Target, [ribosomal protein bS18]-alanine N-acetyltransferase from Secundilactobacillus: MQNLRVQMATEAELIPLVKACARIATRAYSSGTGWTLKDFQADMGAAHRVYTVIYNGNQLVGYVGAVKVLDQVDITGVAVDPAYQRKGWAFKMISRLITSLEANTQVFLEVRKSNLAARHLYQRVGFTAINVRKAYYTHPDEDAILMKLSI

Starting nanobody, numbered sequentially along its chain: QVQLQESGGGLVQAGDSLRLSCTTSGSISSIRRVGWFRQAPGEEREFGASIIGDVDTFYADSVKGRFTISRDNAKNTVYLQMNSLKAEDTAVYYCAALARISGARGFFAPYWGQGTQVTVSS

The two are predicted to dock like this:
């Protein structure tokens, strides 16, 4: 029986979650383009991090990471374990992050131009495309869409 | 570690212009976003302006139309051109950067400068 819950991770919880996030990223980004253990160690050990997470019981199955500097927020990564994908959990995590932020907060992200599923998800949350960043991604080379949400 | 150094602050009269500079110790190409924040005496620090990449600029309503943010990659410097200054613009101005932590993975950490005082007398 699944017991999924979406919550904000506390600052003290971040370092203990490093290995779990790395595992999810490895599974979710099967082409080897996801963050490594060292990447999560660096990010989750730094100040000004905000993570929204999904647990199934005691097991982490998804995350949204962000960097928050006052009212300026940048989403750095979104992943859901493949076994839980396409069931609305990414939408719920991003929505939970948005509701945790104060009015007049600006939220930014980049997404591969070809990732229509993610772009539609972000549009449902309330993001709008504001620019194209040419050749932003590699392996393969691809433009990014810069998206913004004003709270 | 990225280090930021602000310069260009000073005492000016209302209506004057002033240009602030924020010089980075590392390559500015590793910086996702640079912003200018300000803190008036007794107030909380507030957003003024930011630039993402080379061209995407954002402004607080209180400065929109008067302030312009730009960057010069060759000089590793971000500028804040402040026109039509008002007494309400008096504050310590801080440069902040969201800089990539090595590699092509897009990891970012925030860094702050020490601030530069801008005083606008009427």
């Amino acid at each position: 029986m699944q017991n999924l819950r979406v919550q904000m991770a506390t600052e003290a919880e971040l370092i203990p979650l490093v290995k779990a996030c790395a595992r999810i990223a490895t599974r979710a980004y099967s082409s080897g383009t996801g963050w490594t253990l060292k990447d999560f160690q660096a990010d989750m050990g730094a100040a000004h991090r905000v993570y929204t997470v999904i647990y199934n019981g005691n097991q982490l199955v998804g995350y949204v990471g962000a960097v928050k500097v006052l009212d300026q927020v940048d989403i750095t990564g979104v992943a859901v374990d493949p076994a839980y994908q396409r069931k609305g959990w990414a939408f719920k995590m991003i929505s939970r992050l948005i509701t945790s932020l104060e009015a007049n907060t600006q939220v930014f992200l980049e997404v591969r131009k070809s990732n229509l599923a993610a772009r539609h998800l972000y549009q449902r949350v309330g993001f709008t495309a504001i620019n194209v960043r040419k050749a932003y991604y590699t392996h393969p080379d691809e433009d990014a869409i810069l998206m913004k949400l004003s709270i | 570690q990225v280090q930021l150094q602000e310069s260009g602050g000073g005492l000016v009269q209302a209506g004057d212009s002033l240009r602030l500079s924020c010089t980075t110790s590392g390559s500015i190409s590793s910086i996702r976003r640079v912003g200018w924040f300000r803190q008036a005496p007794g107030e909380e620090r507030e957003f003024g302006a930011s630039i993402i990449g080379d061209v995407d600029t954002f402004y607080a309503d209180s400065v929109k139309g008067r302030f312009t943010i730009s960057r010069d990659n060759a000089k590793n410097t971000v500028y804040l051109q402040m026109n039509s200054l008002k007494a309400e613009d008096t504050a310590v101005y801080y440069c902040a950067a969201l800089a990539r932590i090595s590699g092509a993975r897009g990891f970012f950490a925030p860094y702050w400068g020490q601030g530069t005082q801008v005083t606008v007398s009427s």

All structures and binding outcomes here are computational predictions, and none has been measured.

Is R32Y, in the binder's CDR1, predicted to be favourable for binding?

Result: Yes, and this candidate becomes the reference, the design to beat. Arginine forms salt bridges with target D74 and E110 but sits near the positive R133. Tyrosine hydrogen-bonds to E110 and lies against E110 and R133, so a neutral ring may better suit this patch of mixed charge.

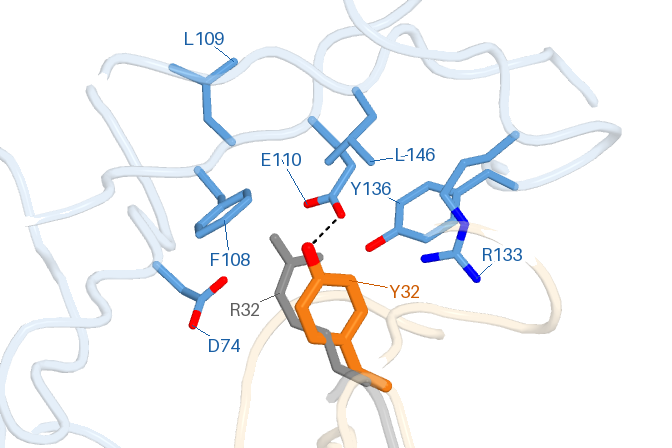
R32Y is shown near target D74, E110 and R133, with the old side chain gray, the new one orange and target residues blue. Each close-up shows one of several predicted models, with close polar atoms joined by dashes; the description keeps to bonds found in a majority of the models.

How does G53W, in CDR2, affect the computed favourability of binding?

Result: It goes down, so the reference stays. Glycine only grazes target R133, whereas tryptophan rests against R133 and Y136. Elsewhere, binder A104 gains target W35 and binder F37 loses target V69. These contacts do not readily explain the decline.

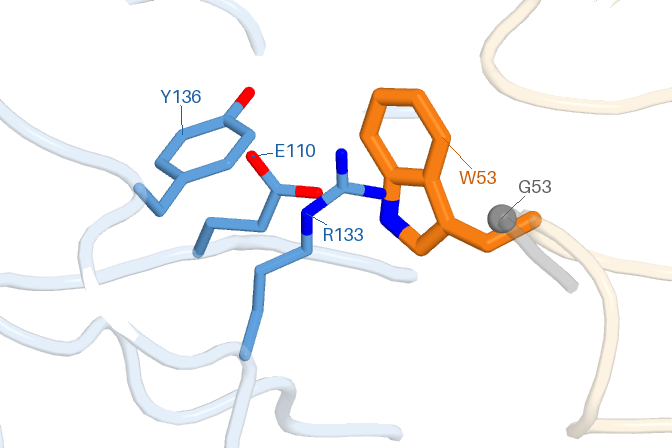
G53W is shown with target E110, R133 and Y136.

Does Y32L raise predicted binding?

Result: No, it lowers it, and tyrosine stays. Leucine still touches target E110 but gives up the hydrogen bond and the contact with R133. An aliphatic side chain seems a poor substitute for the ring.

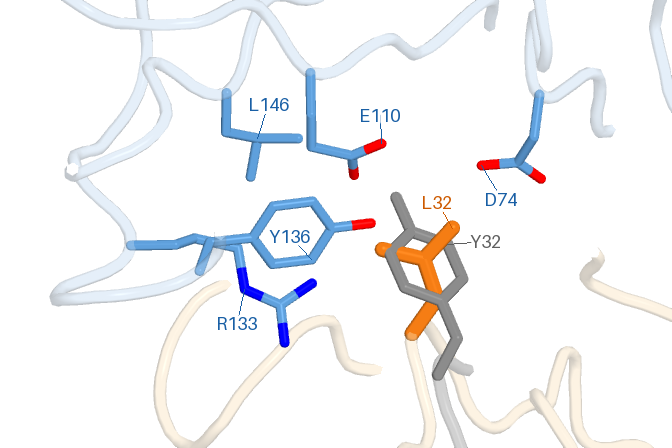
Y32L is shown with target D74, E110 and R133.

Does F58V+R105Y, spanning CDR2 and CDR3, gain or lose modelled affinity?

Result: It loses affinity and is dropped. Binder F58 touches target F108, I130 and K148, while valine reaches only F108. Binder Y105 keeps the backbone hydrogen bond to target W35 and trades a bond to G32 for contacts with Y136, Y137 and T138. Lost packing at 58 may outweigh these gains, though the replacements are not separated here.

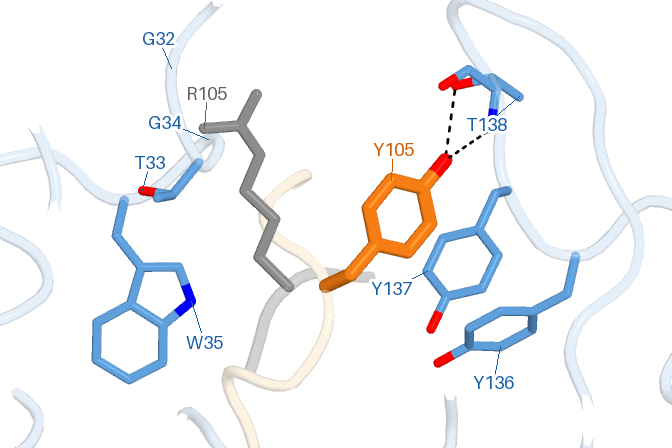
R105Y is shown with target W35, Y136, Y137 and T138.

Does Y32M+P110Y hurt predicted binding?

Result: Yes, it hurts, and neither replacement is kept. Methionine touches target E110 and Y136 but lacks the ring and its hydrogen bond. In CDR3, binder Y110 retains proline's contacts with target V67 and V69 but loses H48. Either change could be responsible.

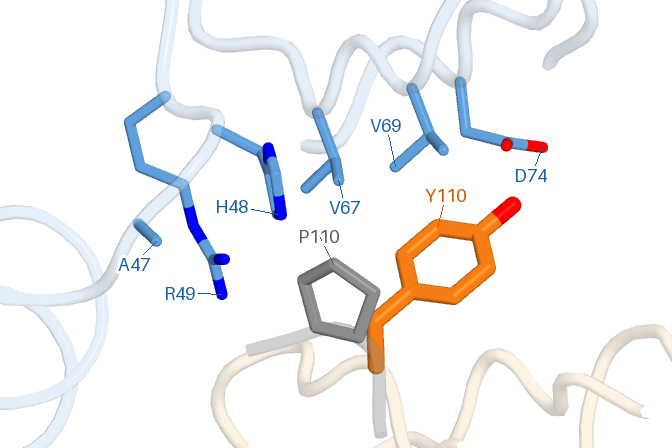
P110Y is shown with target H48, V67 and V69.

Is S50N+G106L expected to be a favourable change?

Result: No, it is strongly unfavourable, and the reference stands. In CDR2, N50 turns a marginal contact with target Q72 into a hydrogen bond. In CDR3, G106 skims target W35, while leucine finds no stable partner. The loop may need glycine's small size or flexibility, though the contacts alone do not show this.

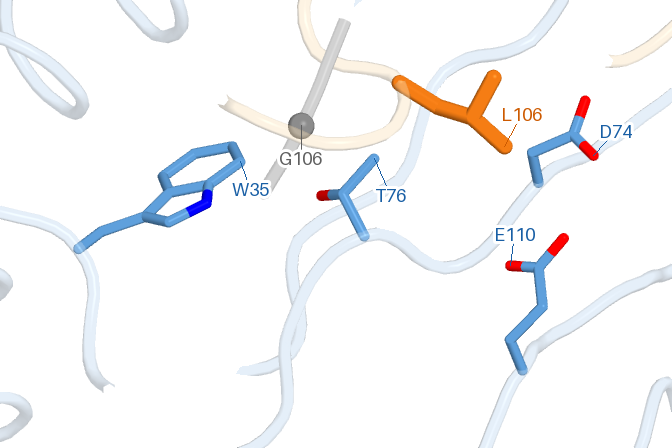
G106L is shown with target W35, D74 and T76.

How does A104N+P110L, both in CDR3, affect the modelled favourability of binding?

Result: It goes up, and both replacements join the reference. Binder N104 hydrogen-bonds to target T138, where alanine has no lasting contact. Binder L110 holds target H48 and V69 but releases V67, and binder F108 gains target T76. The new polar contact, the leucine's fit or both may help.

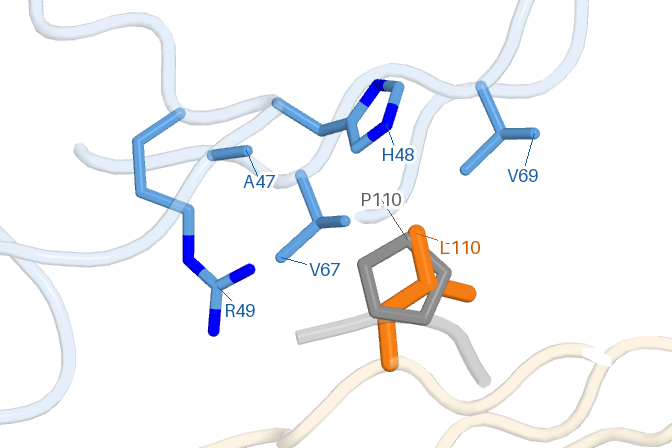
P110L is shown with target H48, V67 and V69.

Does R33Y+F107Y raise computed binding?

Result: No, it lowers it sharply, and the candidate is discarded. In the reference, CDR1's R33 forms a salt bridge with target D74, hydrogen-bonds to Q72 and touches target F108. CDR3's F107 lies against target W35, A42 and D43. The candidate cannot be placed reliably on the target, so loss of the salt bridge is only a plausible cause.

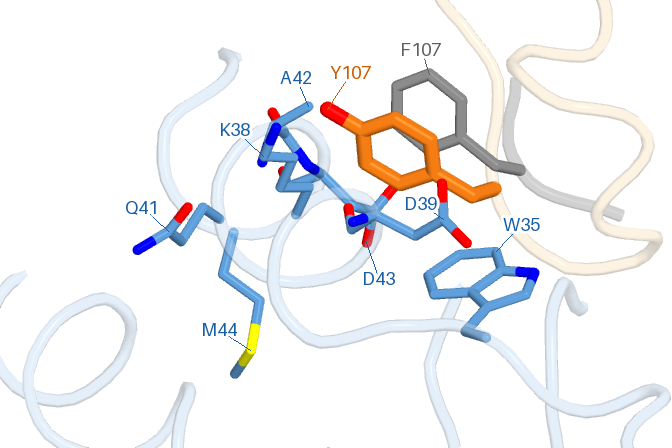
F107Y is shown laid onto the earlier design's pose, near target W35, A42 and D43.

Does G53W+F107P gain or lose predicted affinity?

Result: It gains affinity and becomes the reference. Where glycine hardly reaches the target, W53 now meets target E110, R133, Y136 and L146. Binder P107 keeps target W35 and D43 and exchanges A42 for D39. Binder N104 gains a hydrogen bond to target Y136, while binder Y32 and R33 lose theirs to target E110 and Q72. Since G53W alone is unfavourable in an earlier reference, its value may depend on the accompanying CDR3, or proline may supply the gain.

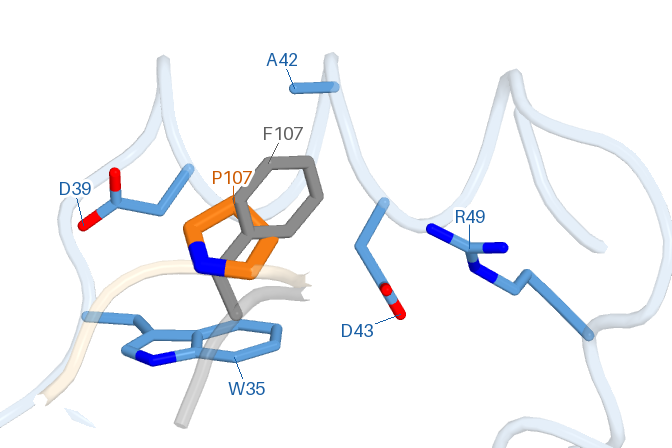
F107P is shown with target W35, D39 and D43.

Does I52P+L98I hurt modelled binding?

Result: Yes, severely, so neither is kept. CDR2's I52 touches target F108 and L146. Proline keeps only L146, and neighbouring binder W53 loses target E110 and Y136. CDR3's position 98 stays marginal to the interface, so disturbed CDR2 packing seems the likelier cause.

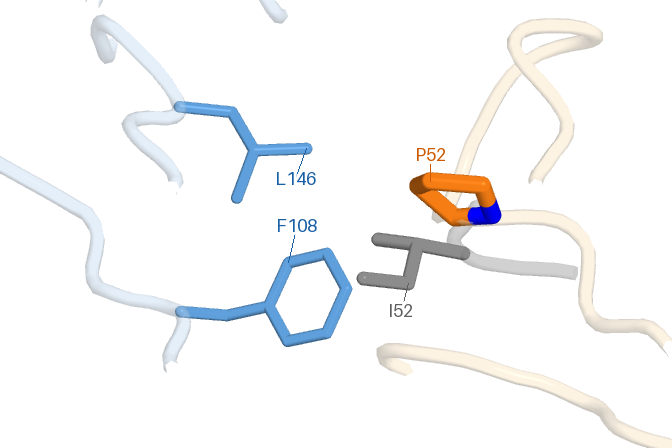
I52P is shown with target F108 and L146.

Is Y32L+F58W predicted to be favourable?

Result: No, it is unfavourable, and the reference holds. Binder Y32 now hydrogen-bonds to target D74 and touches E110; leucine keeps only the latter contact. Binder W58 leaves target F108, I130 and K148 for Q106, suggesting it is too bulky for phenylalanine's place. Both replacements may contribute.

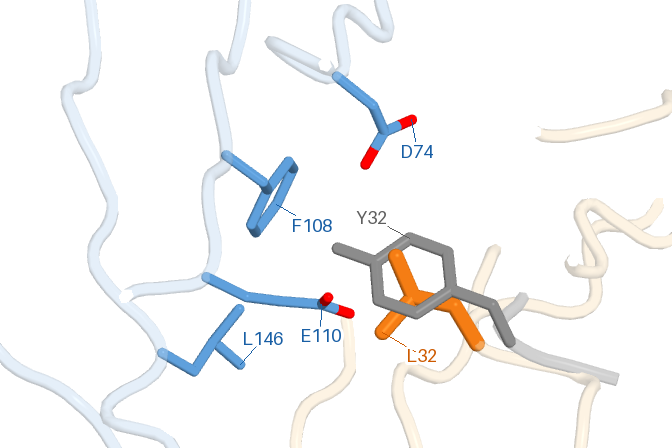
Y32L is shown with target D74 and E110.

How does D56L+L98M affect the computed favourability of binding?

Result: It is essentially unaffected, and the reference stays. In CDR2, L56 loses aspartate's hydrogen bond to target N131 and its contact with L146, but adds I130. Binder M98 settles against target V67 and D74, which leucine only brushes. The gains and losses may cancel.

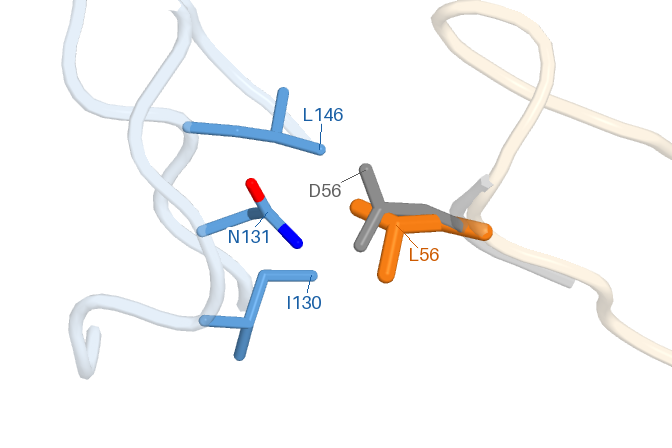
D56L is shown with target I130, N131 and L146.

Does I52L+D56T raise predicted binding?

Result: No, it lowers it, and both are dropped. Both positions lose target L146, and threonine scarcely reaches target N131, although binder D54 takes over hydrogen bonding to it. Binder W53 also loses target Y136. Looser CDR2 packing is a possible explanation.

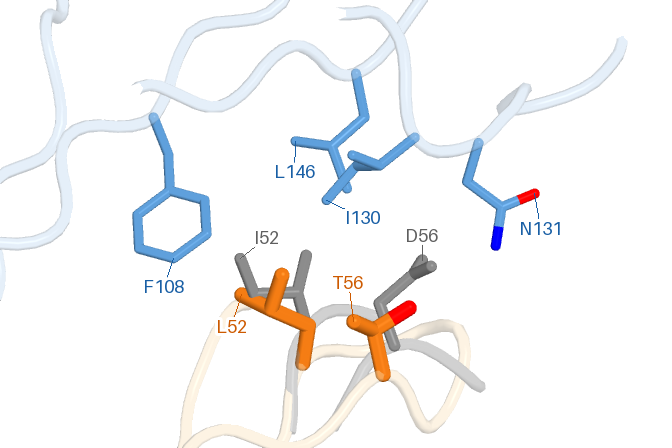
I52L+D56T is shown with target F108, N131 and L146.

Does Y32F gain or lose modelled affinity?

Result: Neither; affinity is about the same, and tyrosine stays. Phenylalanine keeps target E110 but loses contact with D74, including the hydrogen bond. Given leucine's poorer showing, the ring appears to matter more than the hydroxyl.

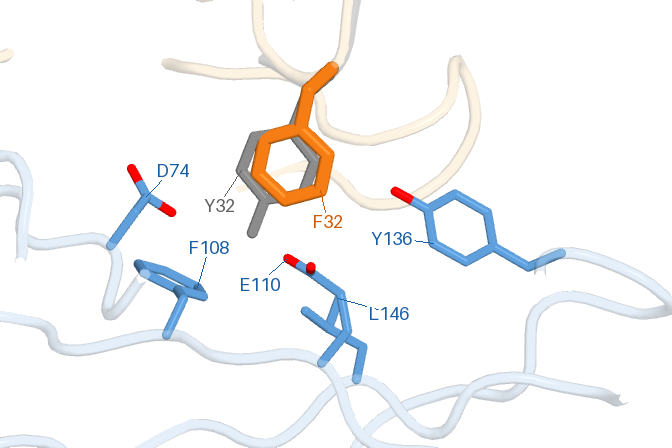
Y32F is shown with target D74 and E110.

Does G106L+F108Y, in the binder's CDR3, hurt computed binding?

Result: Yes, greatly, and the candidate is set aside. Binder Y108 preserves phenylalanine's backbone hydrogen bond to target R49 and its packing against V67 and T76. Binder L106 only grazes target W35 and D39. The contacts leave the drop unexplained, but both candidates containing G106L fare much worse, which casts suspicion on it without isolating it.

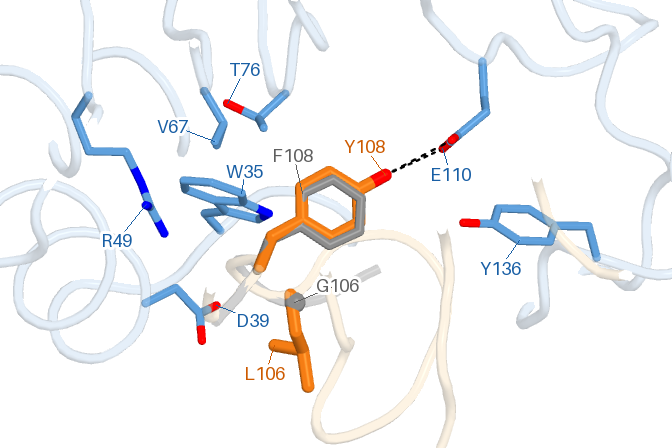
G106L+F108Y is shown with target W35, R49, V67 and T76.

Is R105Y alone expected to be favourable?

Result: It is roughly neutral and is not adopted. Tyrosine keeps the backbone bond to target W35, exchanging contact with T33 for Y137 and a hydrogen bond to T138. This points to F58V as the liability in F58V+R105Y, although the reference has since changed.

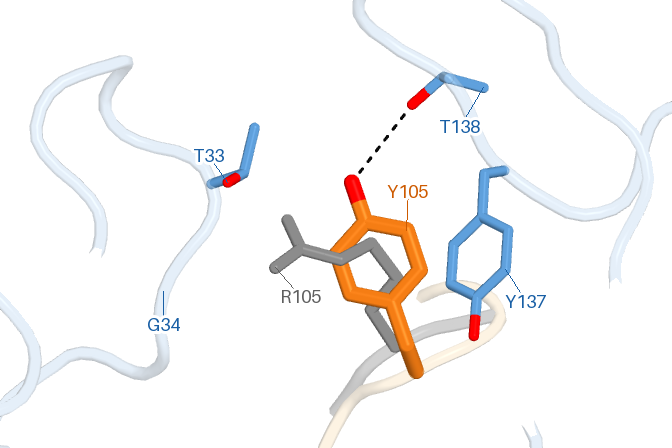
R105Y is shown with target T33, Y137 and T138.

How does V55T+R105D affect the predicted favourability of binding?

Result: It goes up, and this candidate becomes the reference. Binder D105 keeps the backbone bond to target W35 and moves from T33 to Y137, while CDR2's T55 remains peripheral, near target N131 and R133. Binder D54 gains a salt bridge with target R133, and binder Y32 switches its hydrogen bond from target D74 to E110. The benefit may be indirect and cannot be assigned to either replacement.

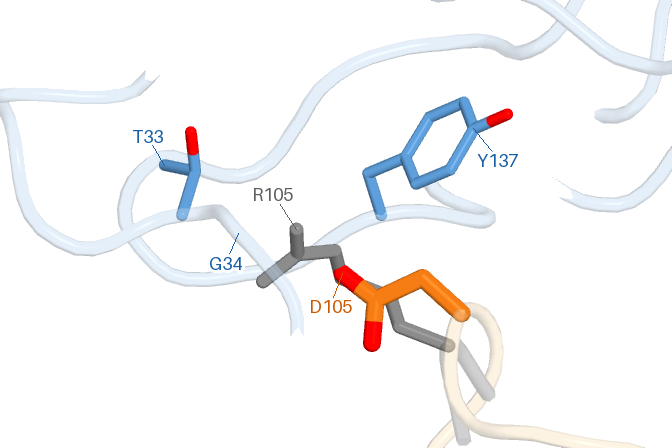
R105D is shown with target T33, G34 and Y137.

Does L110W raise modelled binding?

Result: No, it lowers it steeply, so leucine stays. Tryptophan touches target V67 instead of H48 and V69, and the binder shifts position. Binder R33 loses target F108, and binder F37 loses target L70. The large ring probably cannot fit without displacing other parts of the interface.

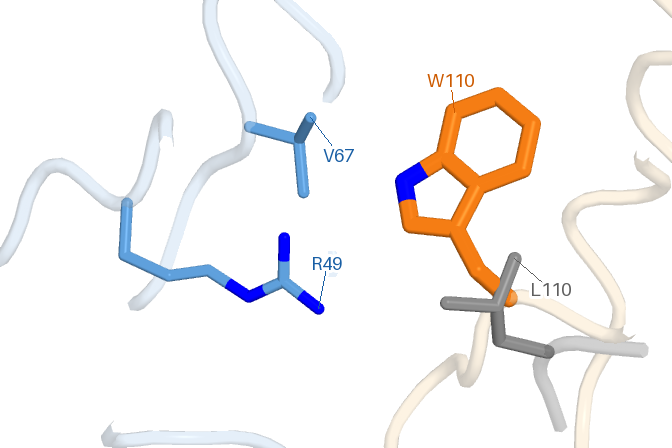
L110W is shown near target R49 and V67, with the old binder laid onto the new pose.

The best design overall carries R32Y+G53W+V55T+A104N+R105D+F107P+P110L. It is predicted to bind far better than the starting nanobody, with a confidently modelled interface.

Final sequence: QVQLQESGGGLVQAGDSLRLSCTTSGSISSIYRVGWFRQAPGEEREFGASIIWDTDTFYADSVKGRFTISRDNAKNTVYLQMNSLKAEDTAVYYCAALARISGNDGPFALYWGQGTQVTVSS

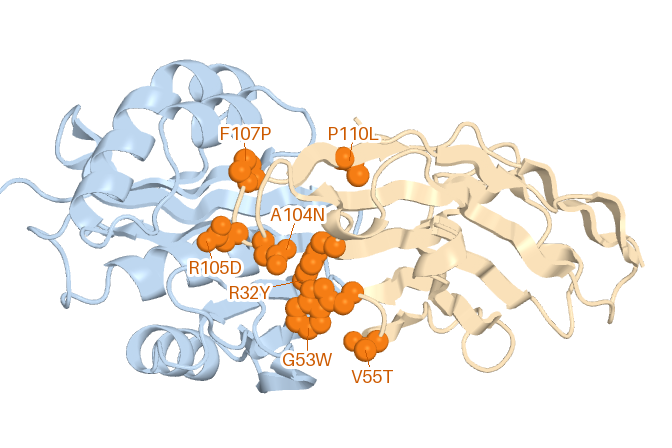
The final complex is shown with the target pale blue, the binder pale orange and side chains that differ from the start as orange spheres.

What does this target want from a binder?

The predictions favour an aromatic ring at binder position 32, beside target E110, and arginine at 33, paired with target D74. In CDR2, they favour I52 and F58 against the hydrophobic surface around target F108. Binder W53 and D54 meet target R133, though tryptophan appears in an improvement only together with F107P.

In CDR3, the favoured design has N104 bonded to target Y136, P107 against target W35 and L110 against target H48 and V69. Binder positions 105 and 108 hydrogen-bond through their backbones to target W35 and R49, and 105 accepts quite different side chains. Binder R100 pairs with target E110, and framework residues F37, R45, F47 and W112 cover target V69, L70 and Q72, though none of these five is varied.

The predictions argue against aliphatic residues at binder position 32 and large aromatics at 110. On the less certain evidence of paired replacements, they also discourage replacing binder R33, I52, F58 or G106.